Designing a Minibinder for a Lipocalin-like Protein

An arginine stands out among the mostly small or nonpolar side chains at this site on the target, a lipocalin-like domain-containing protein from Hyphomicrobiales.

Target sequence: MKTRTAQAALILMLVLVSGRTFGQSLSGMTGCWISMDFNPTSLLTDASNPASAEVVREKMLLTFDQIEGTEHLVFGRIYEWDKAGTYVLGPTYQNGAFNPAANFLTFGFPKGGLDHVTRTGAGQLLYVHTKSSTKSAMAVRPLRRIECSEFREQETLLLKRQEELRQND

Starting minibinder, 77 residues: MSDDEEDRESVRIIKLARAVAYEATGDNRLHHVAATRNEDGIWVIYFLDPITEEQKRRIARELERDGIPHVFVDLAQ

Computed backbone of the complex, before any changes:
């Protein structure tokens, strides 16, 4: 009797905890996104010297799409640009995976970089970018959902700016 | 606070966090610390590499001494 009652209470607790994350799905993270601001990217320009740290302010524009025929695989198209207007990076194409148990997207890099994306609210994500190579980087970028028509307009402007920078280089 | 002032303060906070978090190990290769100032003027300090509660308390003490309002986000779990 008490063992069954304790087991039932444990099962209910697991259901309540799972229900708190249940209903969150990859569909809440797909679509078109932009960072809410120019967010600092922390750079370690000399891994042997903590005093070499620098900060660059960058904005991010991206899409996430579920890869057709898969349950958890994601295709990302990503742009990044600095506040000073000296560069536009992208498009960067990445494949990643959604972890339904922990409710995040992850994108891995061959040299040990890792990107994590979590849902922080309705139409809100937190994108954490890391890179571990000869220079290391970390950025934390709150994202807001945008209409994909707005994404395409912003993408067009970024590609035009990218070409202008290339021609003036 | 201008962007340049915020960036300098962010670098200060990152250097402090790295120094305090890893002082006993001598590990100056801690790479994954970020510090951002939110709209309320609170510094949100992110850790992706493992960090202990004692290390967080040490960092908090230094930031409080410097009058830097802050909150920690431990992304390493």
């Amino acid at each position: 009797m008490k063992t069954r009652t304790a087991q039932a209470a444990l099962i209910l607790m697991l259901v309540l905890v799972s229900g708190r994350t249940f209903g969150q799905s990859l569909s809440g993270m797909t679509g078109c996104w932009i960072s809410m601001d120019f967010n600092p990217t922390s750079l370690l320009t000399d891994a042997s010297n903590p005093a070499s740290a620098e900060v660059v302010r960058e904005k991010m524009l991206l899409t996430f799409d579920q890869i057709e025929g898969t349950e958890h695989l994601v295709f990302g198209r990503i742009y990044e640009w600095d506040k000073a207007g000296t560069y536009v990076l992208g498009p960067t194409y990445q494949n990643g995976a959604f972890n339904p148990a922990a409710n995040f997207l992850t994108f891995g890099f061959p040299k040990g970089g890792l990107d994590h994306v979590t849902r922080t609210g309705a139409g809100q994500l937190l994108y954490v970018h890391t890179k571990s190579s000869t220079k290391s980087a970390m950025a934390v970028r709150p994202l807001r959902r945008i209409e994909c028509s707005e994404f395409r307009e912003q993408e067009t402007l970024l590609l035009k700016r990218q070409e202008e920078l290339r021609q003036n280089d | 606070m201008s962007d340049d002032e915020e960036d300098r303060e962010s670098v200060r906070i990152i250097k402090l966090a790295r120094a305090v978090a890893y002082e006993a190990t001598g590990d100056n290769r801690l790479h994954h610390v970020a510090a951002t100032r939110n709209e309320d003027g609170i510094w949100v300090i992110y850790f992706l590499d493992p960090i202990t509660e004692e290390q967080k308390r040490r960092i908090a003490r230094e930031l409080e001494r410097d009058g830097i309002p802050h909150v920690f986000v431990d992304l390493a779990q």

All structures and outcomes here are computed predictions, and none has been confirmed by experiment.

In the starting design, the binder's first helix lies along target A53 to V55, with acidic side chains around that arginine, R57. The binder's strands and loops reach target V128, T130, M138 and V140. Each candidate is made from the best design so far and compared with it.

1. Binder K15, in the first helix, touches target A51 and A53 and hydrogen-bonds to the A51 backbone. Binder L48, in a loop, rests against target T130. What happens to binding if we go with K to E at position 15 and L to Q at position 48? Result: It is predicted to improve, and both edits are kept. E15 moves the hydrogen bond to the backbone of target A53, while Q48 reaches target M138 as well as T130. Either change could account for the gain.

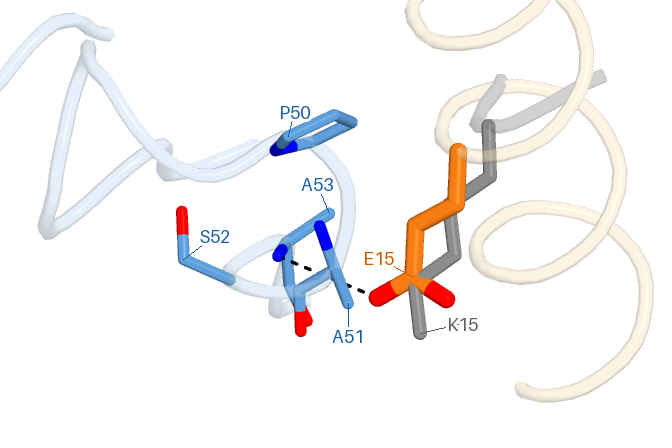
K to E at position 15, with the old side chain gray, the new one orange, and target P50 to A53 blue. Only one of the repeated predictions is pictured each time, with dashes for its possible hydrogen bonds; the text goes by what most predictions agree on, which may be fewer bonds.

2. In the first helix, binder D7 lies against target V55 and forms a salt bridge with R57. Binder R18 touches target L44 and P50 and hydrogen-bonds to the backbone of A47 and N49. Which direction does affinity move with D to A at position 7 and R to K at position 18? Result: Sharply downward, as modelled. The candidate cannot be placed reliably on the target. Losing a short polar partner for R57 may contribute, though the edits are not separated.

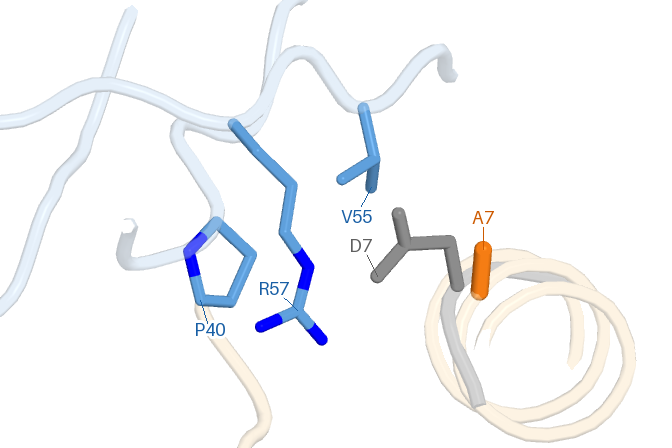
D to A at position 7, with target P40, V55 and R57.

3. Binder V11, in the first helix, sits against target A53, E54 and V55. At a best estimate, does T in its place, the edit V to T at position 11, strengthen, weaken or preserve binding? Result: Weakens it, by this prediction. T11 retains contact only with target A53. Threonine is close to valine in shape, so the likely cost is a hydroxyl in a spot that suits a nonpolar group.

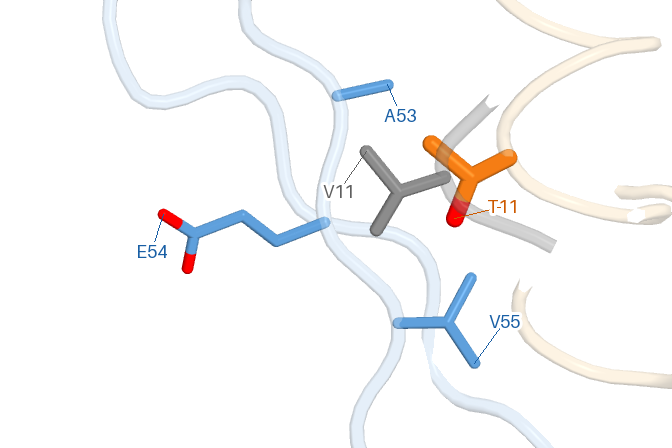
V to T at position 11, with target A53, E54 and V55.

4. Binder R18 combines contact with target L44 and P50 and hydrogen bonds to the nearby target backbone. Might a candidate with R to L at position 18 be expected to bind more poorly? Result: No; it is expected to bind better, and the edit is carried forward. L18 keeps both contacts without the hydrogen bonds, and binder E15 lets go of target A53. A nonpolar side chain probably suits this leucine and proline patch better than a charged one.

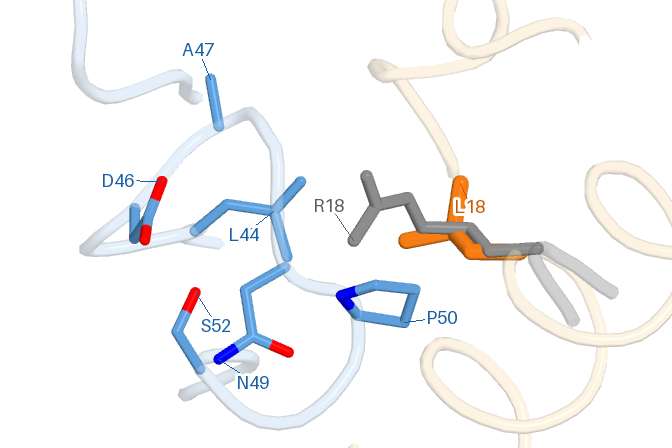
R to L at position 18, with target L44, A47, N49 and P50.

5. Farther along the first helix, binder A19 grazes target P50, and binder Y22 has no consistent partner. If built, would a candidate with A to T at position 19 and Y to K at position 22 beat the best design so far? Result: Most likely yes, by the prediction, and both edits stay. T19 still grazes P50, K22 brushes target S48, and binder I14 gains contact with target A53. The helix may sit more snugly, but neither edit can be credited alone.

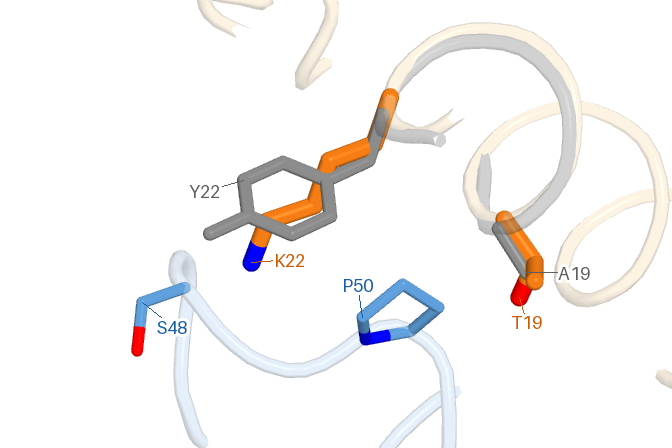
Y to K at position 22 and A to T at position 19, with target S48 and P50.

6. Binder A35, in the first strand, only skims target P40 and S42, while binder L75, in a loop, leans on target V128. After A to N at position 35 and L to M at position 75, how well does this binder bind? Result: Probably far less well, since no dependable complex is predicted. Asparagine may crowd the strand, or methionine may fit V128 poorly; the pair leaves this open.

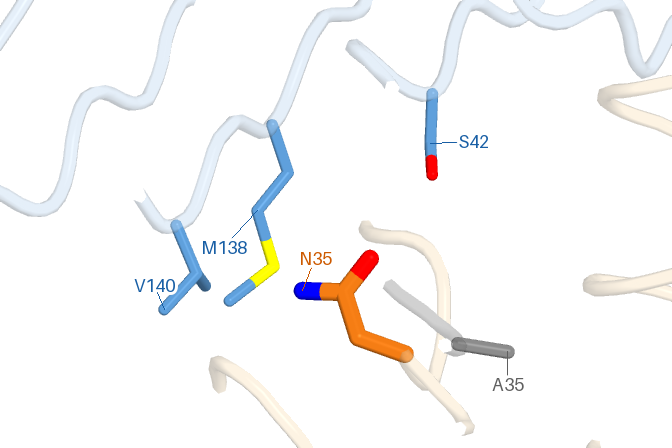
A to N at position 35, with target S42, M138 and V140.

7. In the first helix, binder S10 lightly touches target V55, as binder K22 does target S48. What happens to binding with S to Y at position 10 and K to L at position 22? Result: Predicted binding gets much weaker. Y10 meets target P40 and V55 and hydrogen-bonds to S42, while L22 has no lasting contact. The binder shifts, and its V11 leaves target A53 and E54. The bulky ring may win its contacts by displacing the helix, although position 22 could also matter.

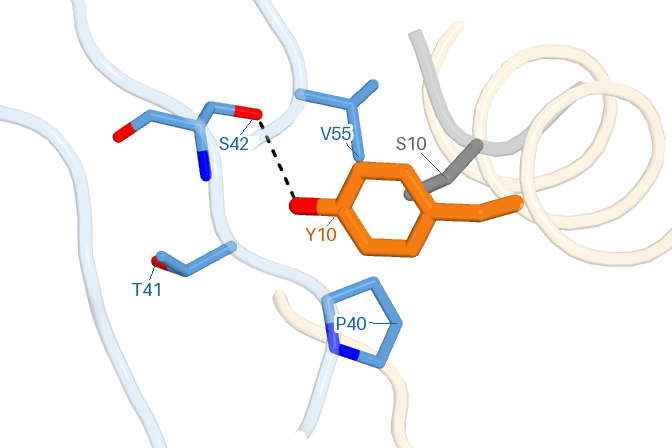
S to Y at position 10, with target P40, S42 and V55.

8. Binder I14, in the first helix, rests on target S42 and A53; binder F47, in the second strand, makes no regular target contact. Which way does affinity move with I to P at position 14 and F to Y at position 47? Result: Steeply downward in the prediction. P14 merely grazes target S42 and L44, Y47 finds no partner, and the binder moves, pulling its V11 off target E54 and V55. Proline lacks the backbone hydrogen that a helix uses, making it the likelier, though unproven, cause.

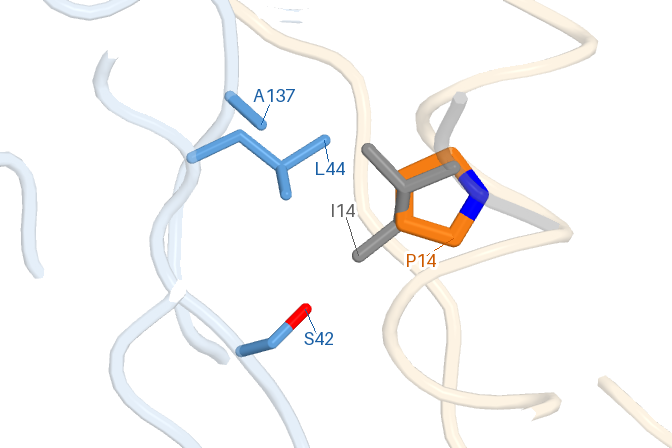
I to P at position 14, with target S42, L44 and A137.

9. Binder D7 pairs with target R57, and binder A34, in the first strand, touches target M138. Would you estimate that D to S at position 7 with A to V at position 34 strengthens, weakens or preserves binding? Result: Preserves it, by the computed estimate, and neither edit is kept. S7 touches target V55 and hydrogen-bonds to R57, while V34 adds target P40, S42 and V140. Serine may substitute adequately for aspartate, or valine's added contacts may offset a loss.

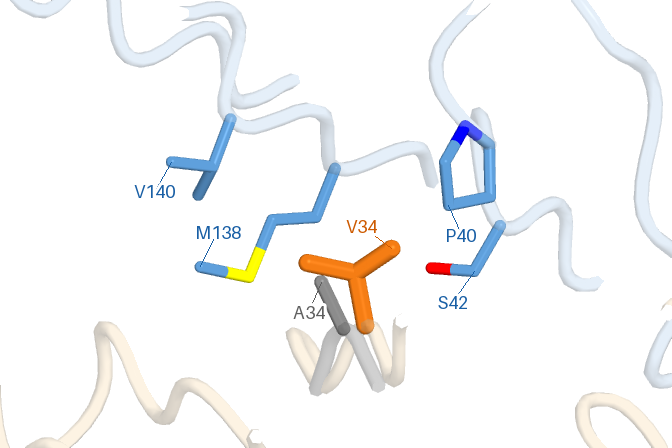
A to V at position 34, with target P40, S42, M138 and V140.

10. Binder D7 meets target V55 and R57, and binder E15 now lies against target P50 and A51. Might D to Q at position 7 with E to M at position 15 give poorer binding? Result: Yes, much poorer binding is expected, and the binder's placement becomes uncertain. Glutamine is uncharged and longer than aspartate, so it may fit badly beside R57, but the methionine could share the responsibility.

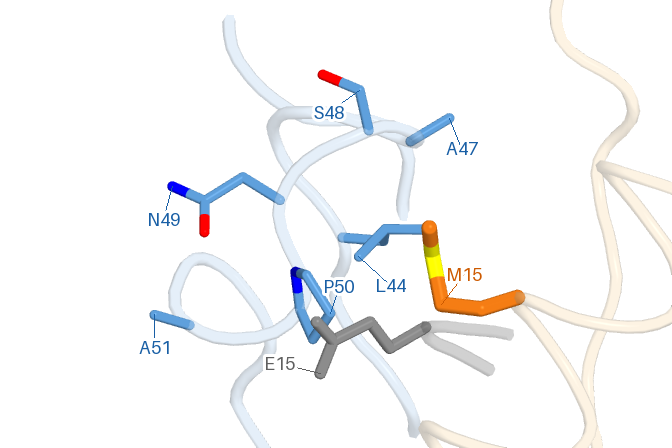
E to M at position 15, with target L44, P50 and A51.

11. Binder E6, early in the first helix, forms a salt bridge with target R57. Assuming it were built, would a candidate with E to K at position 6 beat the best design so far? Result: Probably not; they are predicted to be about even, and the edit is left behind. K6 hardly reaches R57. Tolerance of a reversed charge suggests that this salt bridge is dispensable, perhaps because binder D7 remains.

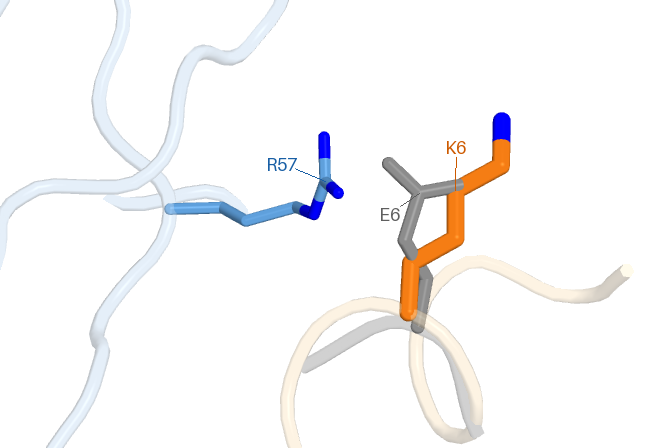
E to K at position 6, with target R57.

12. Binder D7 tucks against target V55 while pairing its charge with R57. After D to Y at position 7, how well does this binder bind? Result: Probably far less well than before, with no trustworthy bound arrangement predicted. This single edit isolates position 7. A large neutral ring removes the salt bridge and probably cannot fit where aspartate or serine does.

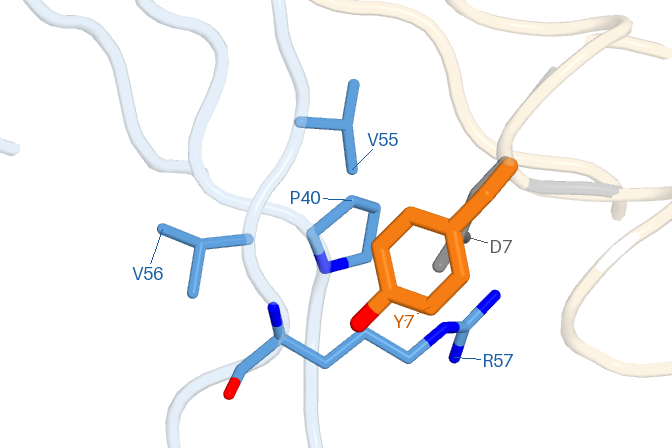
D to Y at position 7, with target P40, V55, V56 and R57.

13. Binder V11 covers target A53 to V55, and binder Q48 extends from its loop to target T130 and M138. What happens to binding if we go with V to F at position 11 and Q to Y at position 48? Result: It is predicted to get much weaker, and the complex is too uncertain to show new contacts. Either aromatic ring might be too large for its place.

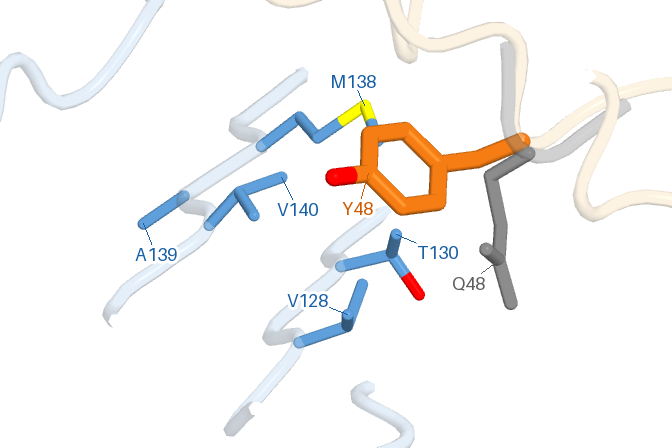
Q to Y at position 48, with target V128, T130, M138 and V140.

14. Binder Y46, in the second strand, lies against target V140. Which direction does affinity move with Y to F at position 46? Result: Nowhere much; predicted affinity stays put, and tyrosine is retained. F46 still meets V140, although binder I14 loses target S42 and binder T36 loses target P40. The ring seems to supply the contact, with little help from the hydroxyl.

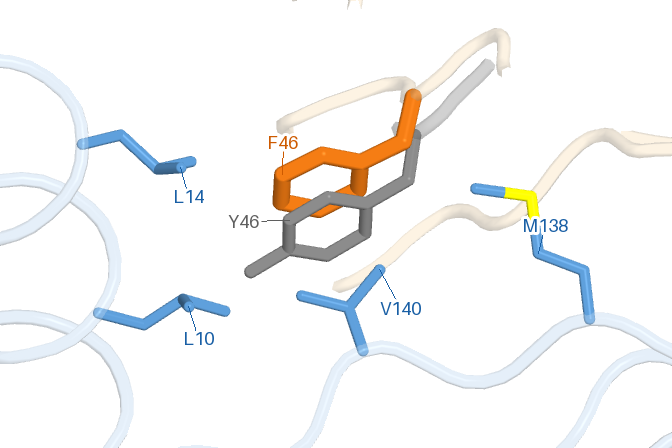
Y to F at position 46, with target L10, L14, M138 and V140.

15. Binder Q55, in the second helix, has no persistent contact with the target. What is your best estimate: does Q to V at position 55 strengthen, weaken or preserve binding? Result: Strengthens it, as computed, and the edit is kept. The valine also lacks a target partner. Elsewhere, binder K22 hydrogen-bonds to the backbone of target S48, binder N28 touches that serine, and binder H31 trades a hydrogen bond to target A47 for one to S132. The contacts do not explain how this edit produces those changes.

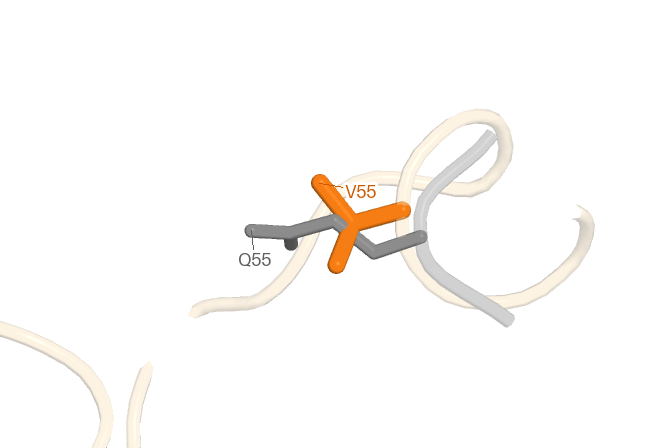
Q to V at position 55, with no target residue near enough to be drawn.

16. Binder A34 points its methyl group at target M138. Might a candidate with A to K at position 34 be expected to bind more poorly? Result: Yes, poorer binding is expected. Yet K34 touches target P40, M138 and V140 and hydrogen-bonds to N39 and the backbone of P40 and V140. Confining a long, charged side chain in this largely nonpolar patch probably costs more than the new bonds return.

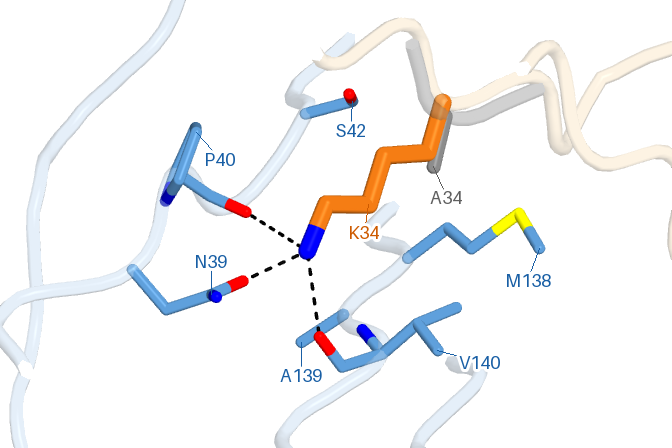
A to K at position 34, with target N39, P40, M138 and V140.

17. Binder V11 still spans target A53, E54 and V55. Were it built, would a candidate with V to A at position 11 outdo the best design so far? Result: Probably not; they are modelled as roughly even, so valine stays. A11 touches only target E54, and the hydrogen bonds from binder K22 to target S48 and binder H31 to target S132 disappear. Since reduced contact is tolerated here, threonine's earlier setback more plausibly reflects its polarity.

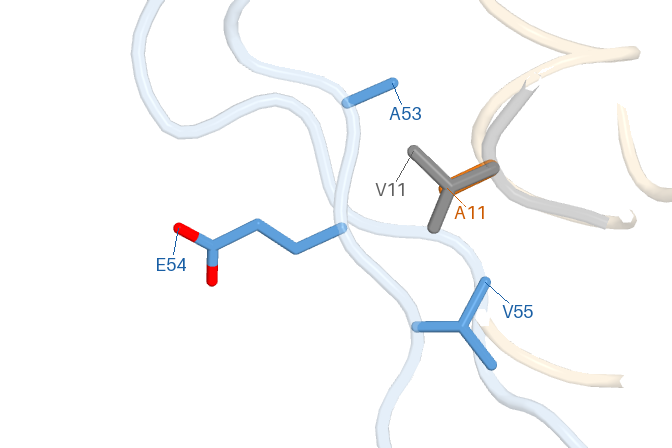
V to A at position 11, with target A53, E54 and V55.

18. With valine now at binder position 55, binder D7 keeps its contact with target V55 and its salt bridge with R57. After D to Y at position 7 in this setting, how well does the binder bind? Result: Probably far less well, and again the prediction settles on no convincing complex. The change in the second helix does not rescue tyrosine, which points to a local misfit beside R57.

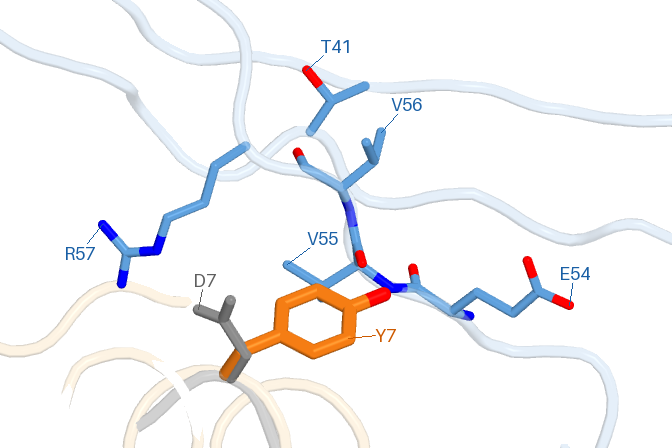
D to Y at position 7, with target T41, E54, V55 and R57.

The best design overall is candidate 15, which is predicted to bind far better than the start. It carries K to E at position 15, R to L at position 18, A to T at position 19, Y to K at position 22, L to Q at position 48 and Q to V at position 55.

Final sequence: MSDDEEDRESVRIIELALTVAKEATGDNRLHHVAATRNEDGIWVIYFQDPITEEVKRRIARELERDGIPHVFVDLAQ

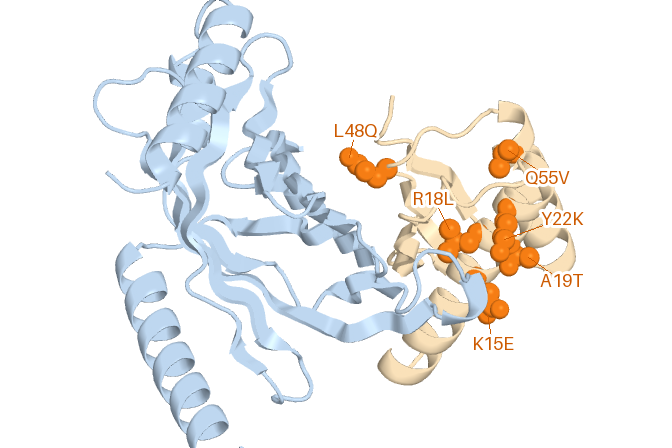
The whole final complex, with the target pale blue, the binder pale orange, and side chains that differ from the start as orange spheres.

For this target, the predictions favor an unbroken first helix with a short polar side chain at binder position 7, facing target V55 and R57. Aspartate is best supported, since serine is tolerated in a paired edit but untested alone; the neighboring charge at position 6 matters little. Binder position 11 suits a small nonpolar residue over target A53 to V55, and position 18 suits leucine against target L44 and P50. Between them, binder I14 and E15 cover target A53, P50 and A51.

Across the rest of the site, the predictions favor a small nonpolar residue at binder position 34 beside target M138, and accept tyrosine or phenylalanine at position 46 against target V140. Binder H31, H32, Q48 and L75 complete the modelled interface around target V128, T130 and S132, though their individual worth is untested. The edits to avoid are tyrosine at binder position 7, threonine at 11 and lysine at 34. Paired edits also cast suspicion on aromatic rings at 10, 11 or 48 and on proline within the helix. Extra contacts alone do not ensure better predicted binding: each side chain's size and polarity should match the surface it meets.